# A nanobody against a SHOCT domain-containing protein

The target, a SHOCT domain-containing protein from the TACK group: MPYKIYFYLSQDELSNKLLKILDELIKDVRNKSKISSRDIWPASAVTNVKIFLSSVLGGREELECEIWTTLREHEEGMKRRFGLTSLPAVRIGEKIFTGLSTLEIASDLHSLLTSTANITGEQILYHLAATAQRIVEKDLKKEVEVKEISESNILKASINERVAKLDKLLKEGKIDEETYKKMKRLYEELLGKSP

The starting nanobody (VHH): QVQLVESGGGLVQAGGSLRLSCAASGRTSSIGLMGWFRQAPGKERESVAAIRLGEGDTHYADSVKGRFTISRDNSKNTVYLQMNSLKPEDTAVYYCAASDSSIIVEYAWMNYWGQGTQVTVSS

The predicted pose of the binder on its target:
């Protein structure tokens, strides 16, 4: 299964901050030897970055980042082409995030890739989905009801299911204890960051 | 800030070779990428080749692949463009450029520019 994230940047101040985070991400993952940087340098608009990941069950997986850019005067064309409401934007699967949330997502990706030696694509998507869910929940809290406690519990349940999968893999001998401990710590850290 | 100085341009017969150099000075630790652009009379400035200074990865325009090679010295403050099998359509002013970003190779994202060096390829 391909793991893919799309970044869409213009020339505004927020896009420049996003680019700085992405630059630091690439520098830091290269220092940890997690990257095979293959750039596609089309005539104008997109840079591809491939980051090597481990699979929990063995083998290697790739996270592909596409970094699209546009000149300020061409923003409407990019928004129309990719179904975006504003720039900068980040797409993860069918979900699109804009504004300051793009910086949060890029920063979380940076932290995940630099703090965990053997992170998998499934873990990255899970963590970014949790970040995305937290952003959605924060927006809804502007019109607050008690039901938001219930939604936080649903996120917790999803993380607990992933921990149970890790427990099973360890018991079946498919991962070693050191890998299990690192991944479990990562999930427990995410539960501490949940709304 | 950062200054870029090109050298090595000149007149050469078709099929010949030239080597361009670009030396960076000033606050060069912020540079993530260096590259070469060219502009022929009446045409837009176009990317020719680029190198990421940290990673060493290179990129080439399709029109120069296999003929041009970008490289850097050990200090990462000088980049070179080896141009082989030159064609009259390679005639242009060649500009060295640098960016604080290591990701994007587009004219509008280059932070620093050299003054340019003329390359003329005669038939």

The site combines a helical face of the target (L19, L22, D23, I26), the nearby R30, and strands carrying I35, S37, T47, I67 and T69, bordered by loops around Q11 and L71. The nanobody meets it mainly through CDR3. Numbering runs sequentially along each chain and follows no antibody scheme.

The structures and binding effects here all come from prediction, so they are plausible estimates and not measurements. Each variant is compared with the parent sequence, meaning the best design so far, and its swaps carry forward only if it does better.

## The CDR3 tip and neighbouring loops

I103K, in CDR3, is predicted to diminish binding sharply. The isoleucine nestles among the target's L19, L22, I26 and I67, also touching D23 and T47, whereas the lysine variant cannot be placed reliably. Burying a charge among these hydrophobic side chains probably costs more than nearby D23 could repay.

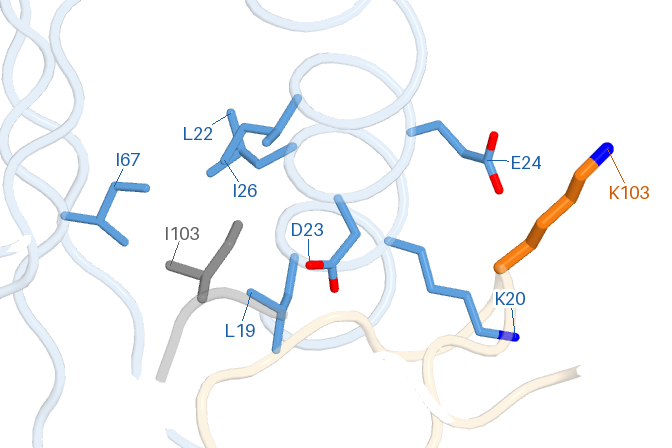
I103K laid onto the parent's pose near target L19, L22, D23, I26 and I67, with the old side chain gray, the new one orange and target residues blue. Each close-up shows one of several predicted models, with close polar atoms joined by dashes; only those that persist from model to model count as bonds in the text.

With L33E, in CDR1, predicted binding is reduced. The leucine has no consistent contact with the target, yet the glutamate leaves the docking uncertain. The contacts do not explain this, though L33 may help support the binding loops.

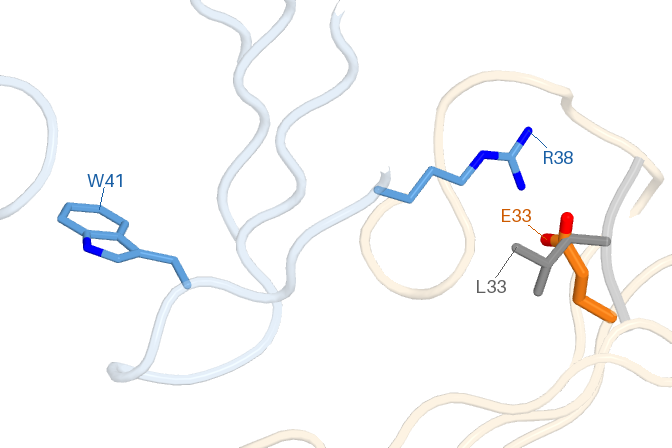
L33E with target R38 and W41.

For E55D, in CDR2, the predicted effect is strongly negative. The glutamate lies against the target's R30, and the aspartate variant has no dependable placement. Since the charge is the same, the shorter side chain presumably suits this surface less well, but the size of the loss is hard to explain.

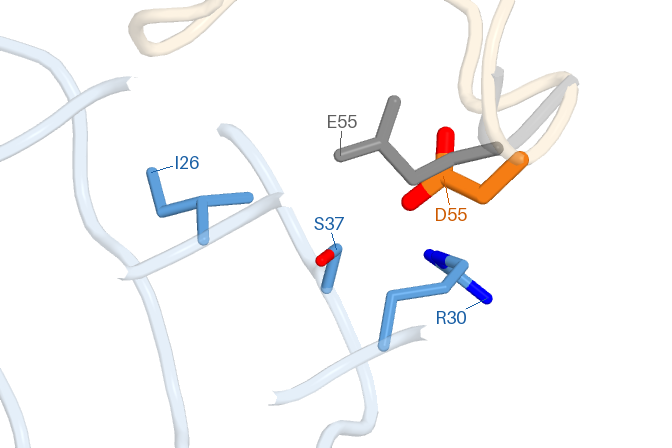
E55D laid onto the parent's pose, with target I26, R30 and S37.

S101T, in CDR3, is predicted to boost binding. Threonine keeps both of serine's interactions, touching the target's L19 and hydrogen bonding to D23. Its neighbours adjust: the backbone hydrogen bond to target T47 passes from the binder's I103 to I104, I104 reaches target S37, and E106 reaches target L71, while S102 gives up its side-chain bond to D23. The added methyl may seat the loop better without sacrificing the hydroxyl. This variant becomes the parent sequence.

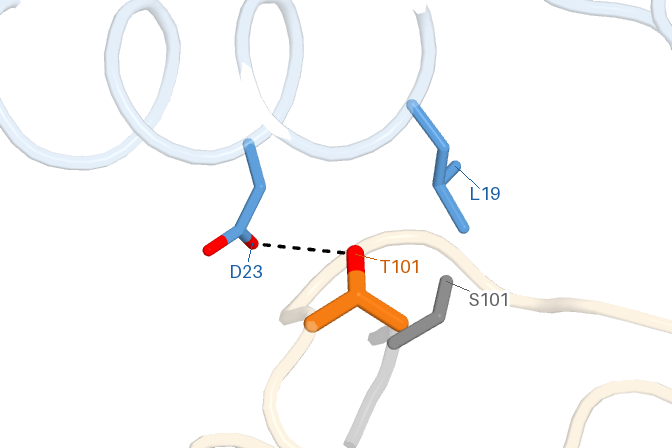
S101T with target L19 and D23.

Predicted binding is greatly reduced by I104T. In the parent, this CDR3 isoleucine rests against the target's S37 and bonds to T47 through its backbone. With threonine, no convincing complex emerges. Both residues are beta-branched and offer the same backbone groups, so the missing hydrophobic bulk is the likely cause.

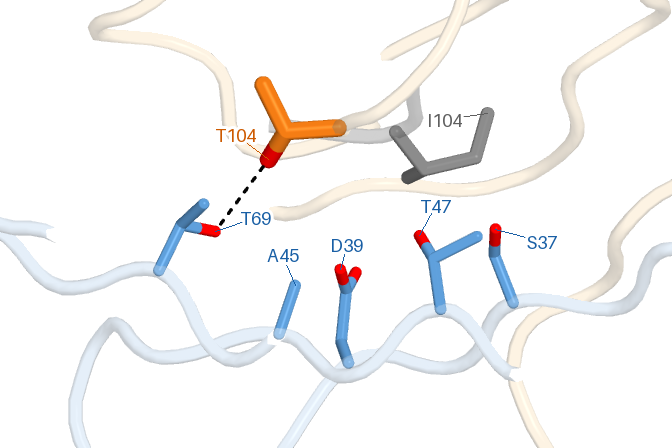
I104T with target S37, D39, A45, T47 and T69.

## The R30 patch and the flanks of CDR3

With E55F+A108G, predicted binding is improved. Where glutamate touched only the target's R30, phenylalanine spreads across I26, R30 and I35. An aromatic ring suits such a patch, since it can cover aliphatic side chains and lie alongside an arginine. In CDR3, A108 only grazed the target's Q11 and L71, whereas G108 makes a backbone hydrogen bond to Q11, perhaps because glycine allows a closer approach. The bond to target T47 also returns from I104 to I103. Either swap could account for the gain, and both enter the parent sequence.

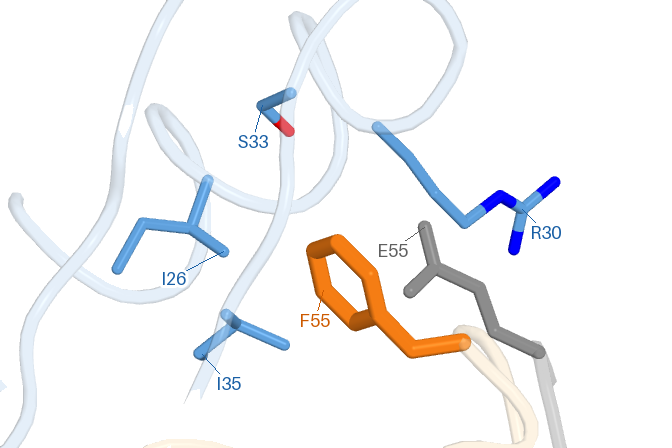
E55F with target I26, R30, S33 and I35.

V105Y+Y107L, both in CDR3, is predicted to diminish binding. Y105 keeps valine's contact with the target's S37 and adds a hydrogen bond to D39, but L107 loses the tyrosine's hold on target L71. The binder's E106 also comes away from target S44, and W109 from target T69. The new bond apparently does not offset these losses, though the blame cannot be assigned to one swap.

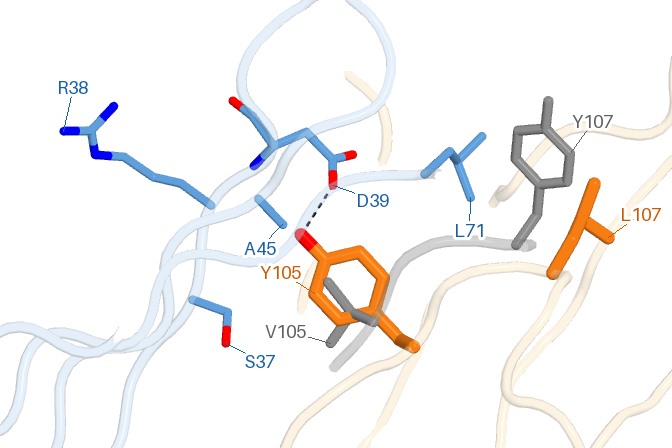
V105Y+Y107L with target S37, R38, D39, A45 and L71.

The predicted effect of S102N is large and negative. The backbone hydrogen bond from this CDR3 position to the target's D23 survives, but further along the loop E106 loses its bonds to the backbone of target S44 and A45. The larger side chain may alter the loop's shape, with consequences several residues away.

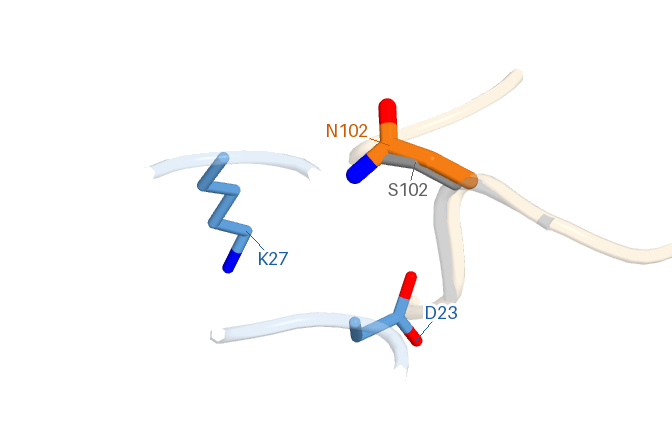
S102N with target D23 and K27.

E106R reduces predicted binding. The glutamate lies against the target's S44 and A45 and hydrogen bonds to their backbone. Arginine instead touches A43 and bonds to the backbone of P42. The binder's G54 gains a bond to target R30, but V105 leaves target S37. A long, flexible, positive side chain seems to fit this strand edge less well.

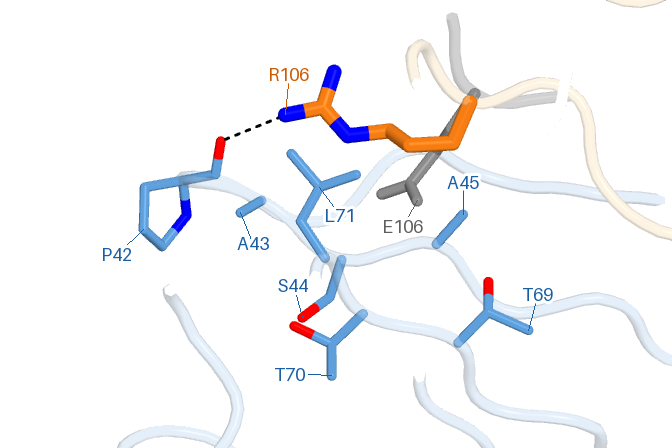
E106R with target P42, A43, S44, A45, T69, T70 and L71.

## CDR2, the helix face and the strand edge

With F55L+D57G, both in CDR2, predicted binding is sharply reduced. Leucine still touches the target's I26 and R30 but trades I35 for K27, and glycine removes the faint contact that D57 had with I35. In CDR3, E106 exchanges its bond to target A45 for one to T69. Losing coverage of I35 or loosening CDR2 with a glycine could each contribute, and this pair does not separate them.

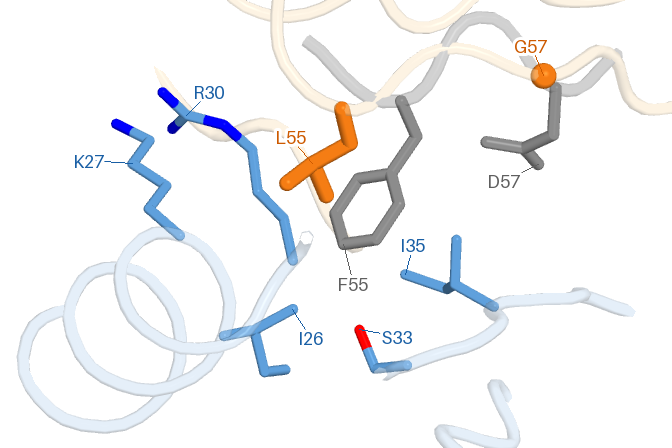
F55L+D57G with target I26, K27, R30, S33 and I35.

F55D alone has a negative predicted effect. Aspartate forms a salt bridge with the target's R30 but gives up the ring's contacts with I26 and I35. CDR3 adjusts too, with I104 leaving target L19 and bonding through its backbone to T47 and T69. An aspartate can therefore reach R30 in this background, yet an exposed ion pair appears to be worth less than covering the hydrophobic patch.

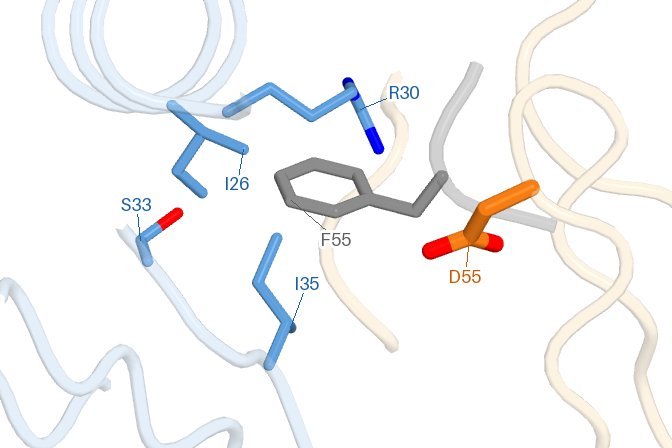
F55D with target I26, R30, S33 and I35.

F55D+E106P is predicted to diminish binding severely. The nanobody shifts on the target, leaving D55 without a lasting contact. P106 lacks the glutamate's bonds to target S44 and A45 and only brushes T69. The binder's W109 gains target L9, but R52 loses target I35 and I104 loses target T69. The loss is larger than with F55D alone, perhaps because two points of attachment change at once.

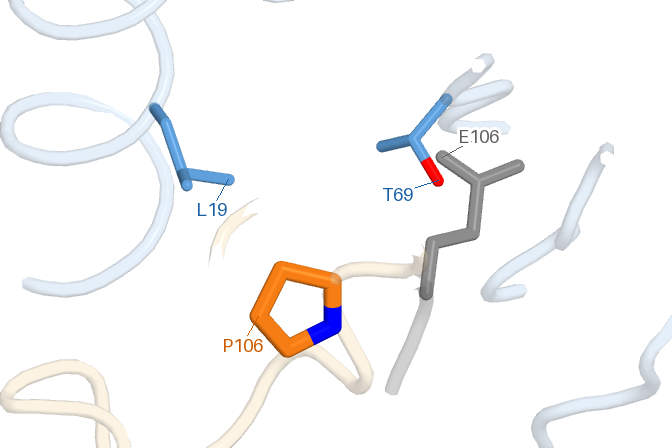
E106P with target L19 and T69, the parent binder laid onto the new pose.

Predicted binding is much reduced with S102G. In the parent, the serine's hydrogen bond to the target's D23 comes from its backbone, which glycine could also supply, yet the variant finds no well-defined position. Glycine may leave the loop too flexible. Together with S102N, this suggests that serine matters for loop shape.

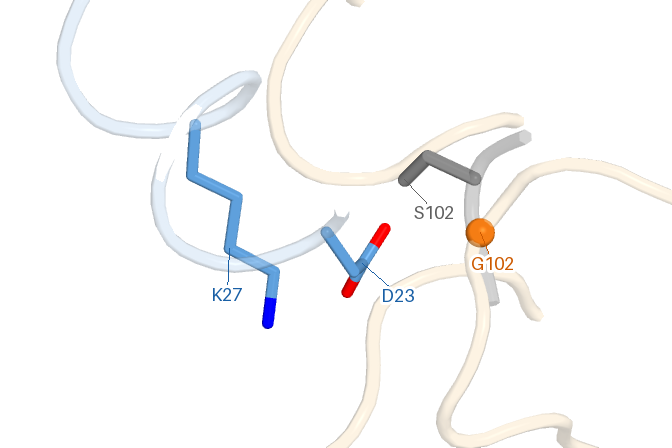
S102G with target D23 and K27.

For F55S+T101I, the predicted effect is strongly negative. Serine makes none of the ring's contacts with the target's I26, R30 and I35. I101 touches target L19, K20 and D23 but has no hydroxyl to bond to D23. The binder's S102 picks up a side-chain bond to D23, while V105 leaves target S37. Each swap removes a plausibly useful interaction, so their shares of the loss are unknown.

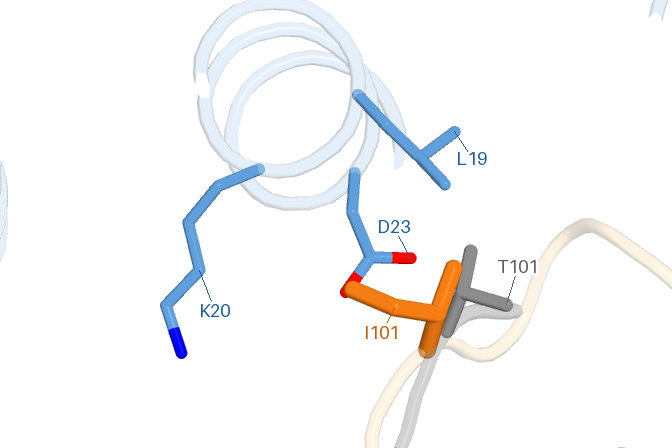
T101I with target L19, K20 and D23.

E106P alone is predicted to boost binding. Proline gives up the hydrogen bonds to the target's S44 and A45 and instead fits against A43, S44, T69, T70 and L71. The binder's I104 gains contacts with target S37 and A45, and framework S47 bonds to target D39, while I103 lets go of target D23 and T47. The compact ring probably fills this niche and stiffens CDR3. The contrast with F55D+E106P suggests that the benefit depends on what occupies position 55, here phenylalanine. The proline is kept.

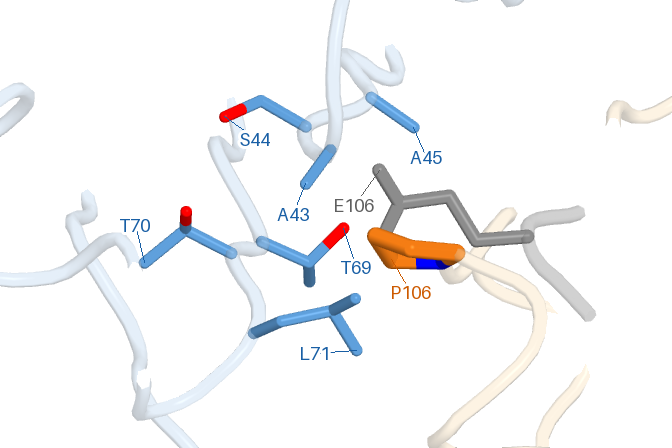
E106P with target A43, S44, A45, T69, T70 and L71.

## The interface as a whole

The best design carries E55F+S101T+E106P+A108G. Its predicted binding is greatly improved over the start, although confidence in the modelled interface is only moderate.

Its sequence: QVQLVESGGGLVQAGGSLRLSCAASGRTSSIGLMGWFRQAPGKERESVAAIRLGFGDTHYADSVKGRFTISRDNSKNTVYLQMNSLKPEDTAVYYCAASDTSIIVPYGWMNYWGQGTQVTVSS

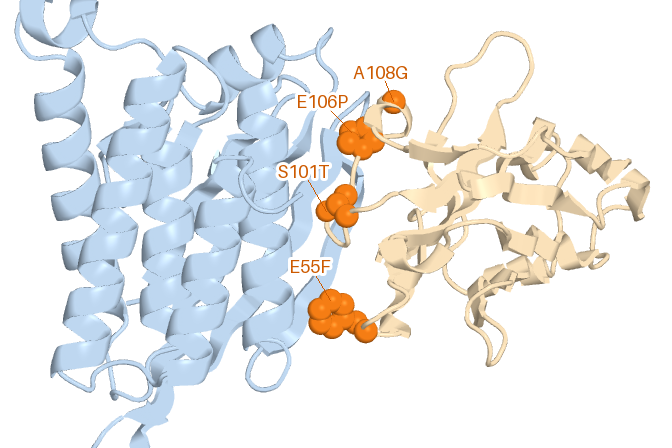
The final complex, with the target pale blue, the binder pale orange and side chains that differ from the start as orange spheres.

The predictions favor a hydrophobic CDR3 tip, with I103 among the target's L19, L22, I26 and I67, and I104 against S37 and A45, its backbone bonding to T47 and T69. At the target's D23, they favor small polar residues: threonine at binder position 101 and serine at 102. Binder position 55 does best with an aromatic ring over target I26 and R30, and with that ring present, position 106 does best with proline beside target T69 and L71.

Around this core, the binder's Y107 touches target L71, G108 bonds to Q11, and W109 spans L9 to Q11, L19 and T69. The binder's S47, R52 and H59 add hydrogen bonds along the target's S37–D39 strand. None of these residues was changed on its own, so their individual worth is less certain.

In the binder, the predictions argue against lysine at 103, threonine at 104, asparagine or glycine at 102, arginine at 106, aspartate at 55 and glutamate at 33. Overall, they favor close nonpolar fit and a well-shaped CDR3 over added charges, even where a charge finds a partner.